# Antibody Fv variants against a prophage methyltransferase

The target is the prophage L54a N-6-adenine-methyltransferase family protein from Bifidobacterium.

Target sequence: MGGGRTVFCNPPYGKAIAEWVRKCSAEASRKDTLVVMLLPARTDTRWFQQFILNRAEVRFLKGRLRFETNGIPGGPAPFPSMIVVMRTGER

Starting Fv, numbered sequentially along each chain: VH: QVQLVQSGAEVKKPGSSVKVSCKASGYNFTQYLLSWVRQAPGQGLEYLGYIVPFFGSANYNDKFKGRVTITADKSTSTAYMELSSLRSEDTAVYYCARETDQLPQPDTYVWGQGTMVTVSS VL: DVVMTQSPLSLPVTLGQPASISCRSSQSLLNEMDQIALYWFQQRPGQSPRRLIYKASNRDSGVPDRFSGSGSGTDFTLKISRVEAEDVGVYYCMQEVQSPDTFGQGTKLEIK

A model of the two together, with the target as the first chain:
């Protein structure tokens, strides 16, 4: 990840989600870097506890997100969402 | 329209290597996992591994014990699977696939057309 | 590795009749986010596989509602309420709870 000051990340919510969270946390440790992620609000997962809890700013979103495919809204997400902001100096 | 287009069929001798390409179009290549799956003639599906193109990091099925290497070129939106030390039992159709567990939008799980790799002595 | 076992391996069905395919896993497929990491794929003759069902019971876009998935724990079922000629092919279950991903042996559906 190079060049940018703000990284926006909406990772796949499958088997590799922990890898995305870990790598984005590492990217946020770079000087002048802000990482913003859209994640399932699963506070009981190892990746939340290890990389987000007490390390990042979290905003929980009201309701269930519905994403559009070709202008057609999909069904609601199976869990609530959160926005996670990671930056240098968050402790 | 989301597409995965693979390189053409290959005939190889035992002990050699093959590198199959998978060119993606119609979506943000870096945002999805890309996986490789093979199917021997008349047989079922076998998972090889995946790559996270955003980071360039890959995860492999241990069965192949370092014979498989999966890479991605973000500038061309192309993934590659290289299988070395080929054996006759590696004869199969090799598929790439875009995995789409990305919620809240579970788009189509898209497969490439397949690449026949024949290993014959 | 998680072993996925399908039954039957061959399934002849009369047009218009229901069909049912079983998939059993060697361990629970519930992941850390309480989702069932079980998927169903269809492979028509001469074609690449196509996903039908994700997370055990959700139909993929464009999949007819005659297909439904169910199950939990280690036992899962794909049902086709009324089999059509276009449903001929091989059906695979797959797990994504533990690396590596593994598939069932396949169930060949034929019109008798």
């Amino acid at each position: 990840m190079g060049g940018g000051r703000t990284v926006f990340c909406n990772p796949p919510y499958g088997k590799a989600i922990a890898e995305w969270v870990r790598k984005c946390s590492a990217e946020a440790s770079r000087k002048d870097t802000l990482v913003v992620m859209l994640l399932p609000a699963r506070t009981d997962t190892r990746w939340f506890q290890q990389f987000i809890l007490n390390r990042a700013e979290v905003r929980f979103l009201k309701g269930r997100l519905r994403f559009e495919t070709n202008g057609i809204p999909g069904g609601p997400a199976p869990f609530p969402s959160m926005i996670v902001v990671m930056r240098t100096g968050e402790r | 329209q989301v597409q995965l287009v693979q390189s053409g069929a290959e005939v190889k001798k035992p002990g050699s290597s093959v590198k199959v390409s998978c060119k993606a179009s119609g979506y943000n290549f870096t945002q999805y996992l890309l996986s490789w799956v093979r199917q021997a003639p008349g047989q079922g599906l076998e998972y090889l591994g995946y790559i996270v193109p955003f980071f360039g990091s890959a995860n492999y099925n241990d069965k192949f014990k370092g014979r498989v290497t999966i890479t991605a070129d973000k500038s061309t939106s192309t993934a590659y699977m290289e299988l070395s030390s080929l054996r006759s039992e590696d004869t199969a159709v090799y598929y790439c696939a875009r995995e789409t567990d990305q919620l809240p939008q579970p788009d189509t799980y898209v497969w490439g057309q397949g690449t026949m790799v024949t290993v014959s002595s | 590795d998680v072993v996925m076992t399908q039954s039957p391996l061959s399934l002849p069905v009369t047009l218009g009749q229901p069909a049912s395919i079983s998939c059993r896993s060697s361990q629970s497929l519930l992941n850390e986010m309480d989702q069932i990491a079980l998927y169903w794929f269809q492979q028509r003759p001469g074609q690449s596989p196509r996903r039908l069902i994700y997370k055990a019971s959700n139909r993929d876009s464009g999949v007819p509602d005659r297909f439904s998935g169910s199950g939990s724990g280690t036992d899962f079922t794909l049902k086709i309420s009324r089999v059509e000629a276009e449903d001929v092919g091989v059906y695979y279950c797959m797990q994504e709870v533990q690396s590596p991903d593994t598939f069932g042996q396949g169930t060949k559906l034929e019109i008798k």

All structures and binding outcomes here are a model's predictions, not measurements.

## Heavy-chain Y50T / light-chain E96R

In predicted binding, the Y50T/E96R candidate is impaired relative to the starting design, which remains the reference. Heavy-chain Tyr50 in CDR-H2 and light-chain Glu96 in CDR-L3 both lie against target Lys15, and the glutamate forms a salt bridge with it. The candidate cannot be placed reliably on the target. Arginine may repel the lysine and threonine may be too small to replace the ring, but their effects cannot be separated.

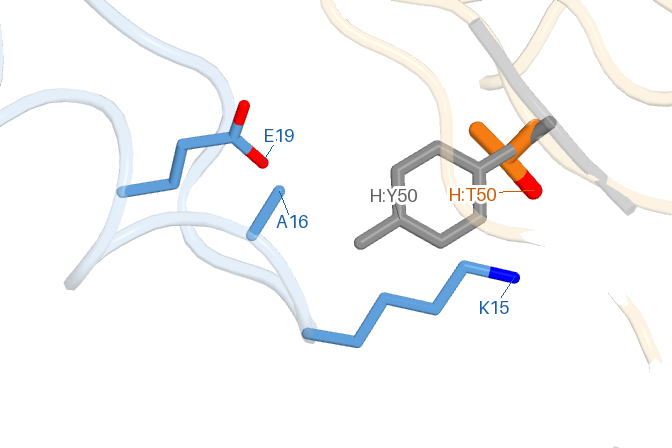
Heavy-chain Y50T overlaid on the earlier design's pose, with the old side chain in gray, the new one in orange and target Lys15, Ala16 and Glu19 in blue. Throughout, dashed lines are the polar contacts of just the one model drawn; a bond that most other predictions lack is treated as absent in the text.

## Heavy-chain V52L/P104G

The V52L/P104G candidate shows improved predicted binding and becomes the reference. In CDR-H2, Val52 contacts target Trp20, while the longer Leu52 also reaches Glu19 on the same helix. In CDR-H3, Pro104 rests on target Phe67 and Ala77, whereas Gly104 only grazes Phe67.

Elsewhere, heavy-chain Phe54 and Phe55 gain contacts with target Val7 and Cys24, respectively. Heavy-chain Gln31 adds a hydrogen bond to the backbone of target Phe8, and heavy-chain Leu33 loses target Ala16. Fuller packing on the helix or a more flexible CDR-H3 could be responsible, so neither mutation takes sole credit.

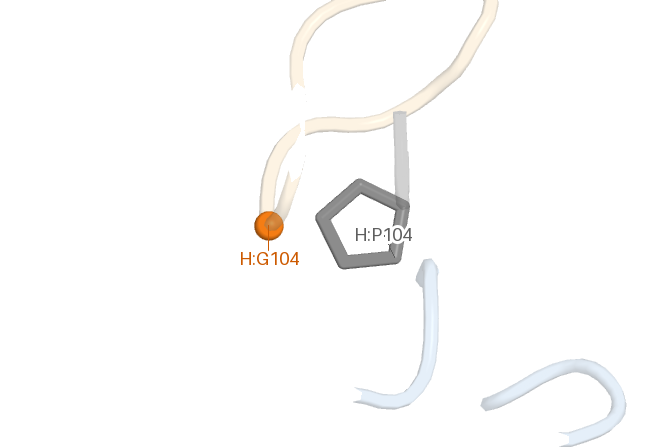
Heavy-chain P104G, with the old binder overlaid on the new pose and no target residue near enough to draw.

## Light-chain E32H

E32H makes predicted binding much weaker and is dropped. In the reference, Glu32 of CDR-L1 lies against target Thr45 and holds target Arg46 through a salt bridge and a hydrogen bond to its backbone. The histidine candidate has no dependable bound structure. Loss of the charge pair is a plausible cause, since histidine is mostly neutral.

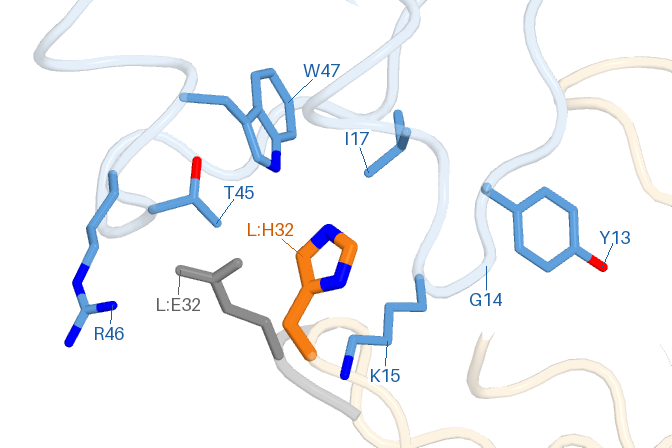
Light-chain E32H, with target residues including Thr45, Arg46 and Trp47.

## Heavy-chain F55P

With F55P swapped in, the Fv ends up a far weaker predicted binder, so Phe55 stays. This CDR-H2 ring covers Trp20, Lys23 and Cys24 on a target helix. The model settles on no clear placement for the candidate. Proline removes the aromatic surface and restricts the loop backbone, and either change could account for the loss.

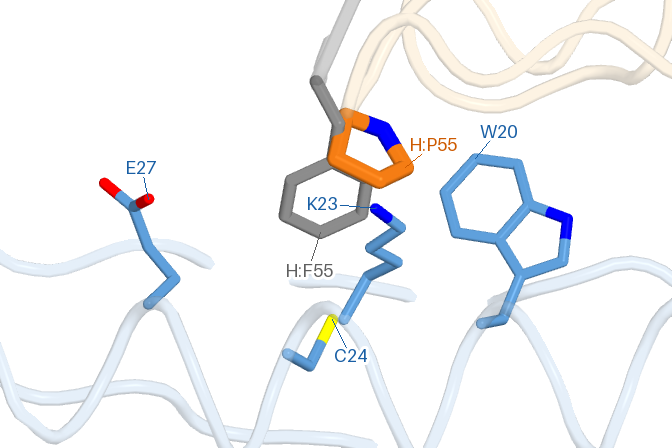
Heavy-chain F55P, with target Trp20, Lys23, Cys24 and Glu27.

## Light-chain E96D

Given E96D, the model expects essentially unaltered binding, and the reference keeps Glu96. Both acids sit against target Lys15 in this background. Heavy-chain Leu103 gains target Ala77 but loses target Leu38 and its backbone hydrogen bond to target Asn10. A shorter side chain appears tolerable at this CDR-L3 position when the negative charge is preserved.

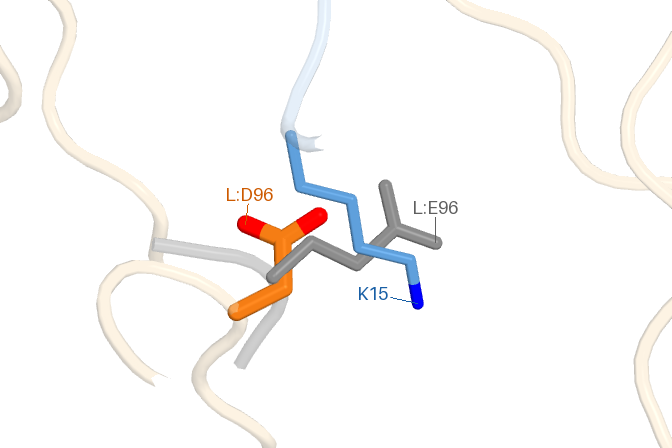
Light-chain E96D, with target Lys15.

## Heavy-chain Q31N

In terms of computed binding, the Q31N candidate is about unchanged, and it is not adopted. Gln31 in CDR-H1 hydrogen-bonds to the backbone of target Phe8, while the shorter asparagine only brushes target Pro12 and Trp20. Heavy-chain Leu103 picks up target Ala77, and light-chain Met33 loses target Tyr13. The glutamine's hydrogen bond seems to contribute little in this reference.

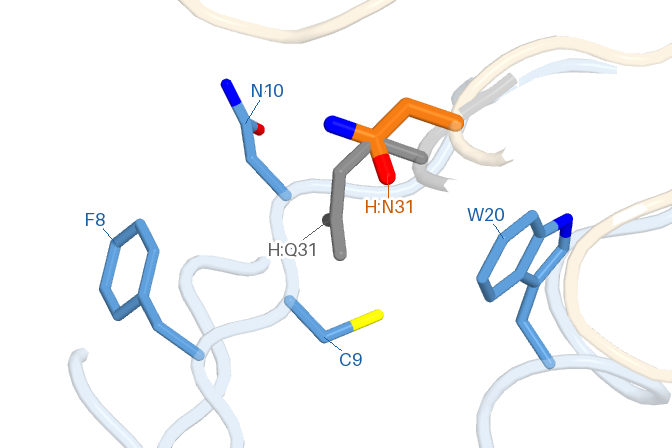
Heavy-chain Q31N, with target Phe8, Cys9, Asn10 and Trp20.

## Heavy-chain D101Q

The D101Q candidate shows better modelled binding and is carried forward as the reference. Both the old and new CDR-H3 residues lie against target Tyr13 and share a backbone-to-backbone hydrogen bond with it. Heavy-chain Leu103 gains target Phe79, while heavy-chain Gln31 loses its bond to target Phe8. The unchanged direct contacts do not explain the gain, although a neutral amide may be easier to bury than a carboxylate beside this uncharged stretch of target loop.

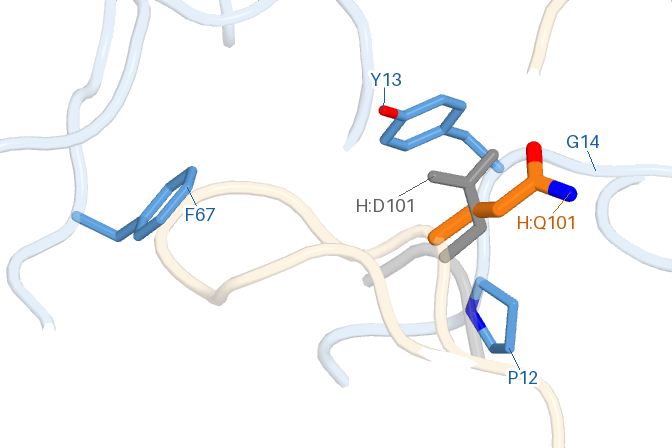
Heavy-chain D101Q, with target Pro12, Tyr13, Gly14 and Phe67.

## Heavy-chain E99D

E99D makes no appreciable difference to predicted binding, and Glu99 is retained. Neither acid keeps a stable target contact from this CDR-H3 position in the current background, which is consistent with the neutral result. The hydrogen bond from heavy-chain Gln31 to the backbone of target Phe8 returns without evident benefit.

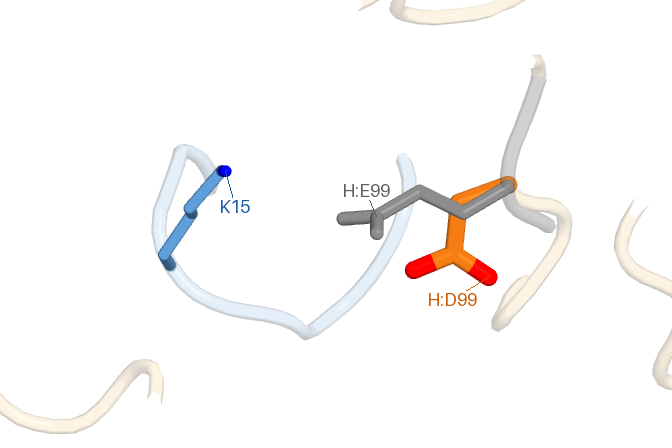
Heavy-chain E99D, with target Lys15.

## Heavy-chain G104Y

Introducing G104Y leaves the Fv a weaker predicted binder, and glycine stays. Gly104 in CDR-H3 only skims target Leu65 and Phe67, whereas tyrosine spreads across target Tyr13, Phe67, Ala77, Pro78 and Phe79. Other contacts also appear, including one between heavy-chain Gln101 and target Pro12.

However, Gln101 loses its packing against target Tyr13, and heavy-chain Gln102 loses both target Pro11 and its hydrogen bond to the backbone of target Asn10. The bulky ring may therefore make its contacts at the expense of more useful ones along the loop.

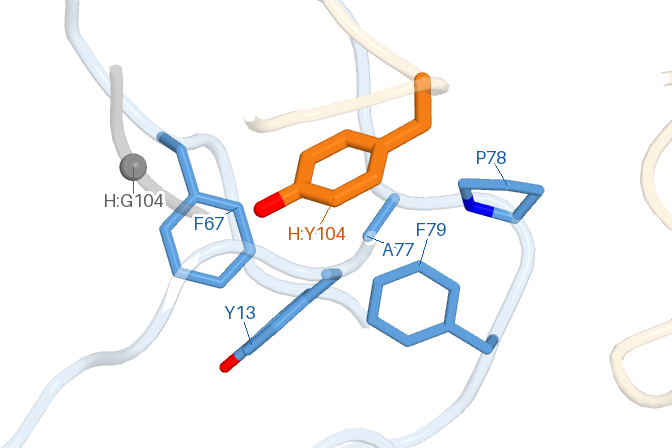
Heavy-chain G104Y, with the old binder overlaid on the new pose beside target Tyr13, Phe67, Ala77, Pro78 and Phe79.

## Heavy-chain Y32G

With Y32G, the model expects greatly improved binding, and this candidate becomes the reference. Tyr32 in CDR-H1 has no persistent target contact, and glycine only just reaches target Pro12. The main change is at neighbouring Gln31, which now hydrogen-bonds to the backbone of target Phe8 and Asn10 and rests on target Trp20. Heavy-chain Gln102 loses target Pro11. Removing the ring probably gives CDR-H1 the room or flexibility to settle against the target.

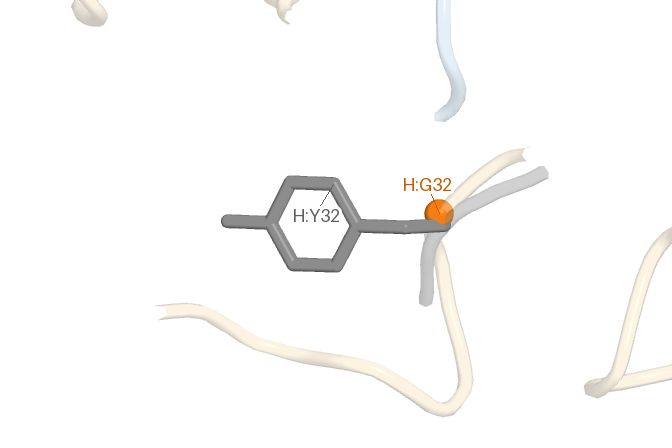
Heavy-chain Y32G, with no target residue near enough to draw.

## Light-chain Q35L

Predicted binding of the Q35L candidate is effectively unchanged, so the reference stands. Gln35 in CDR-L1 contacts target Phe79, and leucine extends this to target Tyr13 and Pro78. A nonpolar side chain is compatible with these rings, but the wider contact brings no clear advantage.

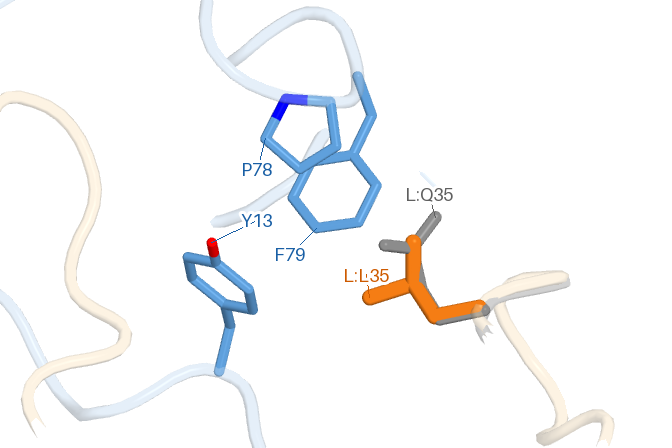
Light-chain Q35L, with target Tyr13, Pro78 and Phe79.

## Light-chain M33D/E96S

The M33D/E96S candidate shows sharply reduced predicted binding and is discarded. Met33 in CDR-L1 nestles among target Tyr13, Ile17, Pro40, Arg42, Thr45 and Phe79. Aspartate keeps the backbone hydrogen bond to Arg42 and adds a salt bridge with it, but gives up that packing. In CDR-L3, Ser96 replaces the salt bridge to target Lys15 with a marginal contact. The new charge pair apparently cannot offset these losses, though each mutation's share is unknown.

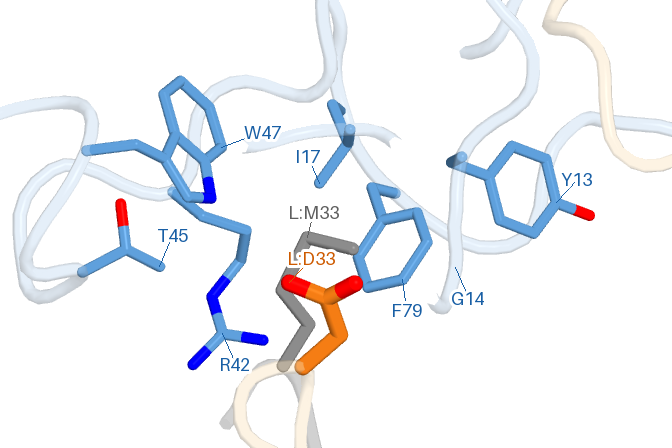
Light-chain M33D, with target residues including Tyr13, Ile17, Arg42, Thr45 and Phe79.

## Heavy-chain Q31N

Applied to the current reference, Q31N makes modelled binding weaker and is not kept. Gln31 now bonds to the backbone of target Phe8 and Asn10 and lies against target Cys9 and Trp20, while asparagine holds no lasting contact. The same mutation is neutral in the earlier background, where Gln31 does less. Glutamine's extra methylene seems to matter once Y32G lets it engage more fully.

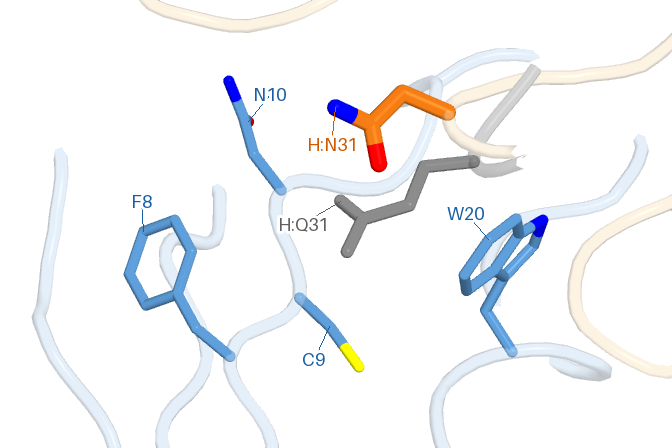
Heavy-chain Q31N, with target Phe8, Cys9, Asn10 and Trp20.

## Heavy-chain L52M / light-chain E96L

With L52M/E96L in place, the Fv ends up a weaker binder in the model, and neither mutation is retained. Heavy-chain Met52 keeps target Glu19 and Trp20 but trades Ala16 for Lys23. Light-chain Leu96 touches target Lys15 but cannot form glutamate's salt bridge. Heavy-chain Gln31 also loses target Trp20, and heavy-chain Ser57 loses its hydrogen bond to target Glu19. The missing charge, the altered helix packing or both may be responsible.

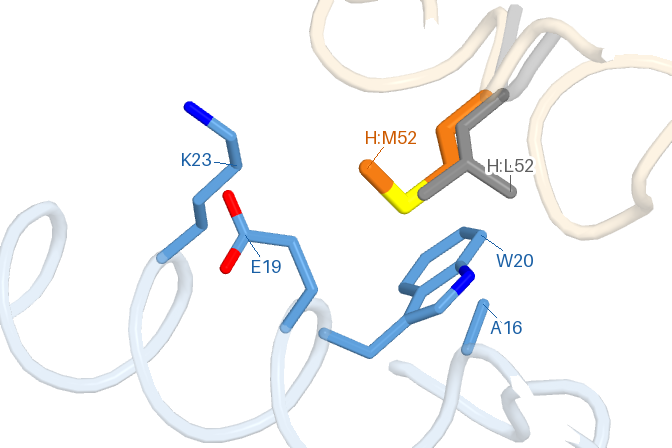
Heavy-chain L52M, with target Ala16, Glu19, Trp20 and Lys23.

## Heavy-chain L103N

Given L103N, the model expects greatly diminished binding, so leucine stays. Leu103 in CDR-H3 occupies a hydrophobic patch formed by target Tyr13, Leu38, Leu39, Pro40 and Phe79, and its backbone bonds to target Asn10. Asparagine instead contacts target Phe67 and hydrogen-bonds to target Thr69.

The Fv shifts on the target, with heavy-chain Gln31 losing target Phe8 and Trp20, and heavy-chain Gln101 losing its backbone bond with target Tyr13. This suggests that leucine is an anchor that a polar residue of similar size cannot replace.

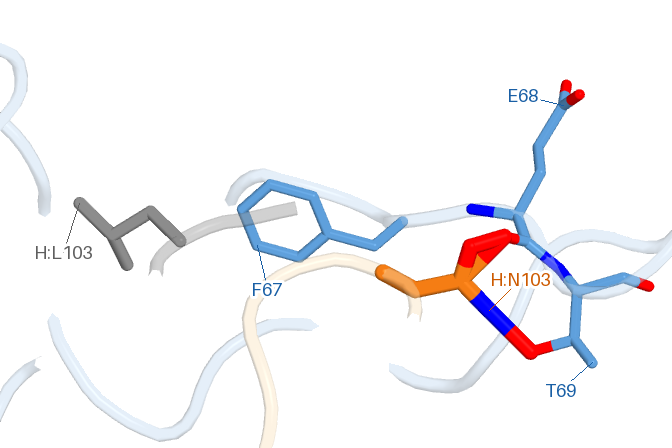
Heavy-chain L103N, with the old binder overlaid on the new pose beside target Phe67, Glu68 and Thr69.

## Heavy-chain Y50S/L52K

In computed binding, the Y50S/L52K candidate is severely impaired, and it is set aside. In CDR-H2, Tyr50 covers target Lys15 and Ala16 and hydrogen-bonds to target Glu19, whereas serine scarcely reaches Lys15. Lys52 keeps leucine's contacts with target Glu19 and Trp20 and adds a salt bridge to Glu19, but loses Ala16.

Heavy-chain Leu33 and Tyr47 also release target Lys15, and heavy-chain Ser57 releases target Glu19. Both candidates lacking Tyr50 fare poorly, which suggests a role for the ring, but neither isolates it.

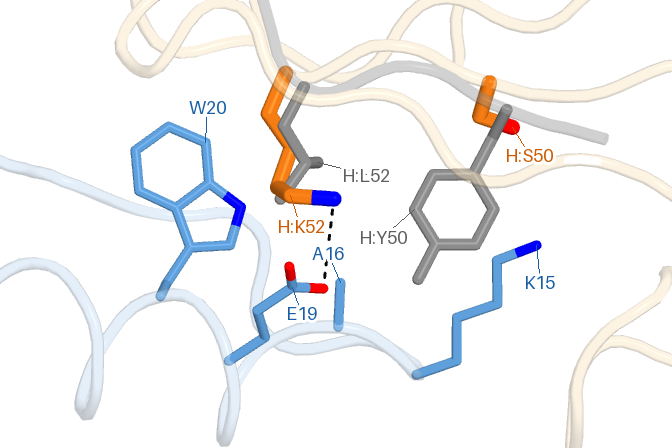
Heavy-chain Y50S/L52K, with target Lys15, Ala16, Glu19 and Trp20.

## Light-chain E32R

The E32R candidate shows reduced predicted binding, and the reference keeps glutamate. In CDR-L1, Glu32 contacts target Thr45 and pairs with target Arg46, while arginine loses these interactions and puts a positive charge near Arg46. Together with E32H, this points to the value of the acid. The contacts do not explain why histidine, tested in an earlier background, costs more.

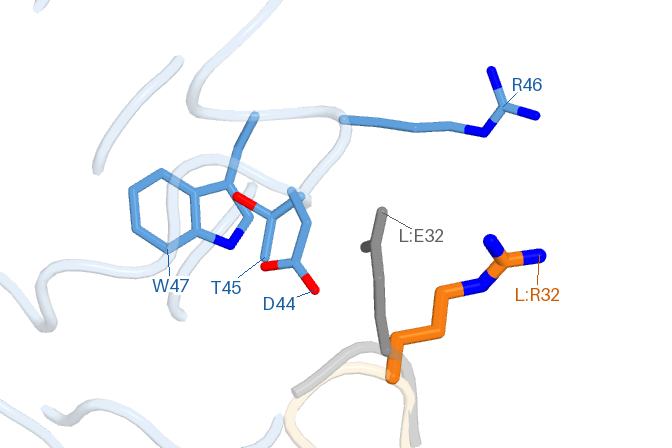
Light-chain E32R, with target Asp44, Thr45, Arg46 and Trp47.

## Heavy-chain S57I

S57I weakens predicted binding and is not carried forward. Ser57 in CDR-H2 hydrogen-bonds to target Glu19. Isoleucine has no hydroxyl and leans on target Lys23 instead, a nonpolar contact that apparently does not repay the lost bond.

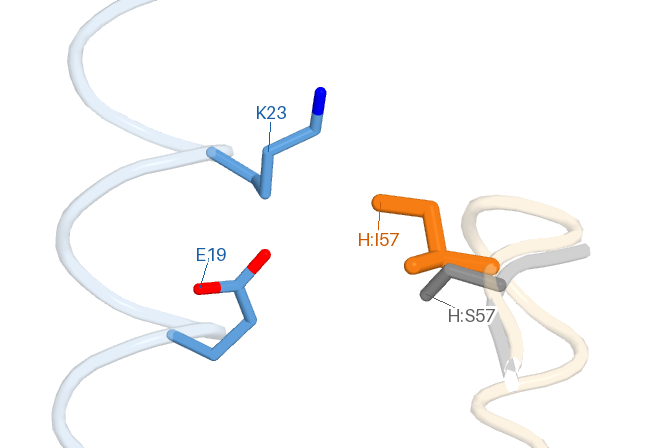
Heavy-chain S57I, with target Glu19 and Lys23.

## Final design and target preferences

The best design carries heavy-chain Y32G/V52L/D101Q/P104G with an unchanged light chain. Its predicted binding is far better than that of the starting Fv, and its interface is modelled with confidence.

Final sequence: VH: QVQLVQSGAEVKKPGSSVKVSCKASGYNFTQGLLSWVRQAPGQGLEYLGYILPFFGSANYNDKFKGRVTITADKSTSTAYMELSSLRSEDTAVYYCARETQQLGQPDTYVWGQGTMVTVSS VL: DVVMTQSPLSLPVTLGQPASISCRSSQSLLNEMDQIALYWFQQRPGQSPRRLIYKASNRDSGVPDRFSGSGSGTDFTLKISRVEAEDVGVYYCMQEVQSPDTFGQGTKLEIK

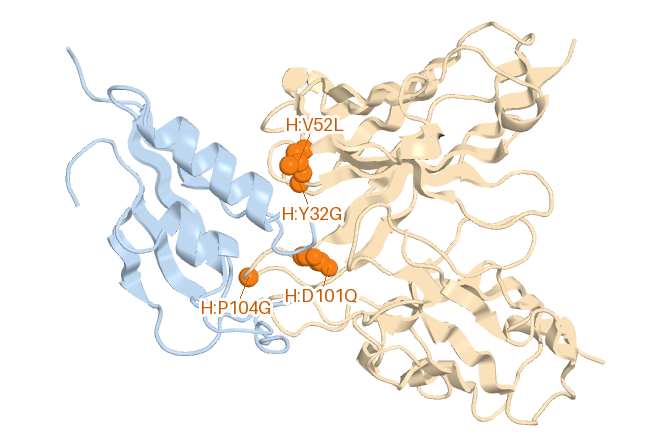
The whole final complex, with the target in pale blue, the binder in pale orange and side chains that differ from the start as orange spheres.

The predictions favor hydrophobic anchors on two target surfaces. Heavy-chain Leu103 and light-chain Met33 cover the patch around target Tyr13, Pro40 and Phe79, while heavy-chain Leu52, Phe54 and Phe55 surround target Trp20. Single mutations support Leu103 and Phe55; the case for the others rests on contacts or paired mutations.

Around these anchors, they favor matched polar groups: an acid at light-chain position 32 for target Arg46, a small hydrogen-bond donor at heavy-chain position 57 for target Glu19, and glutamine at heavy-chain position 31 to reach the target backbone. Target Lys15 is met by light-chain Glu96 and Asp101 and by heavy-chain Tyr47 and Tyr50, although their individual contributions are unresolved.

In the heavy-chain loops, the predictions favor glycine over tyrosine at positions 32 and 104, and neutral glutamine over aspartate at 101. They argue against replacing an anchor with a polar residue or proline, removing the acids that face target Arg46 and Lys15, and adding bulk that gains contacts while displacing those of its neighbours.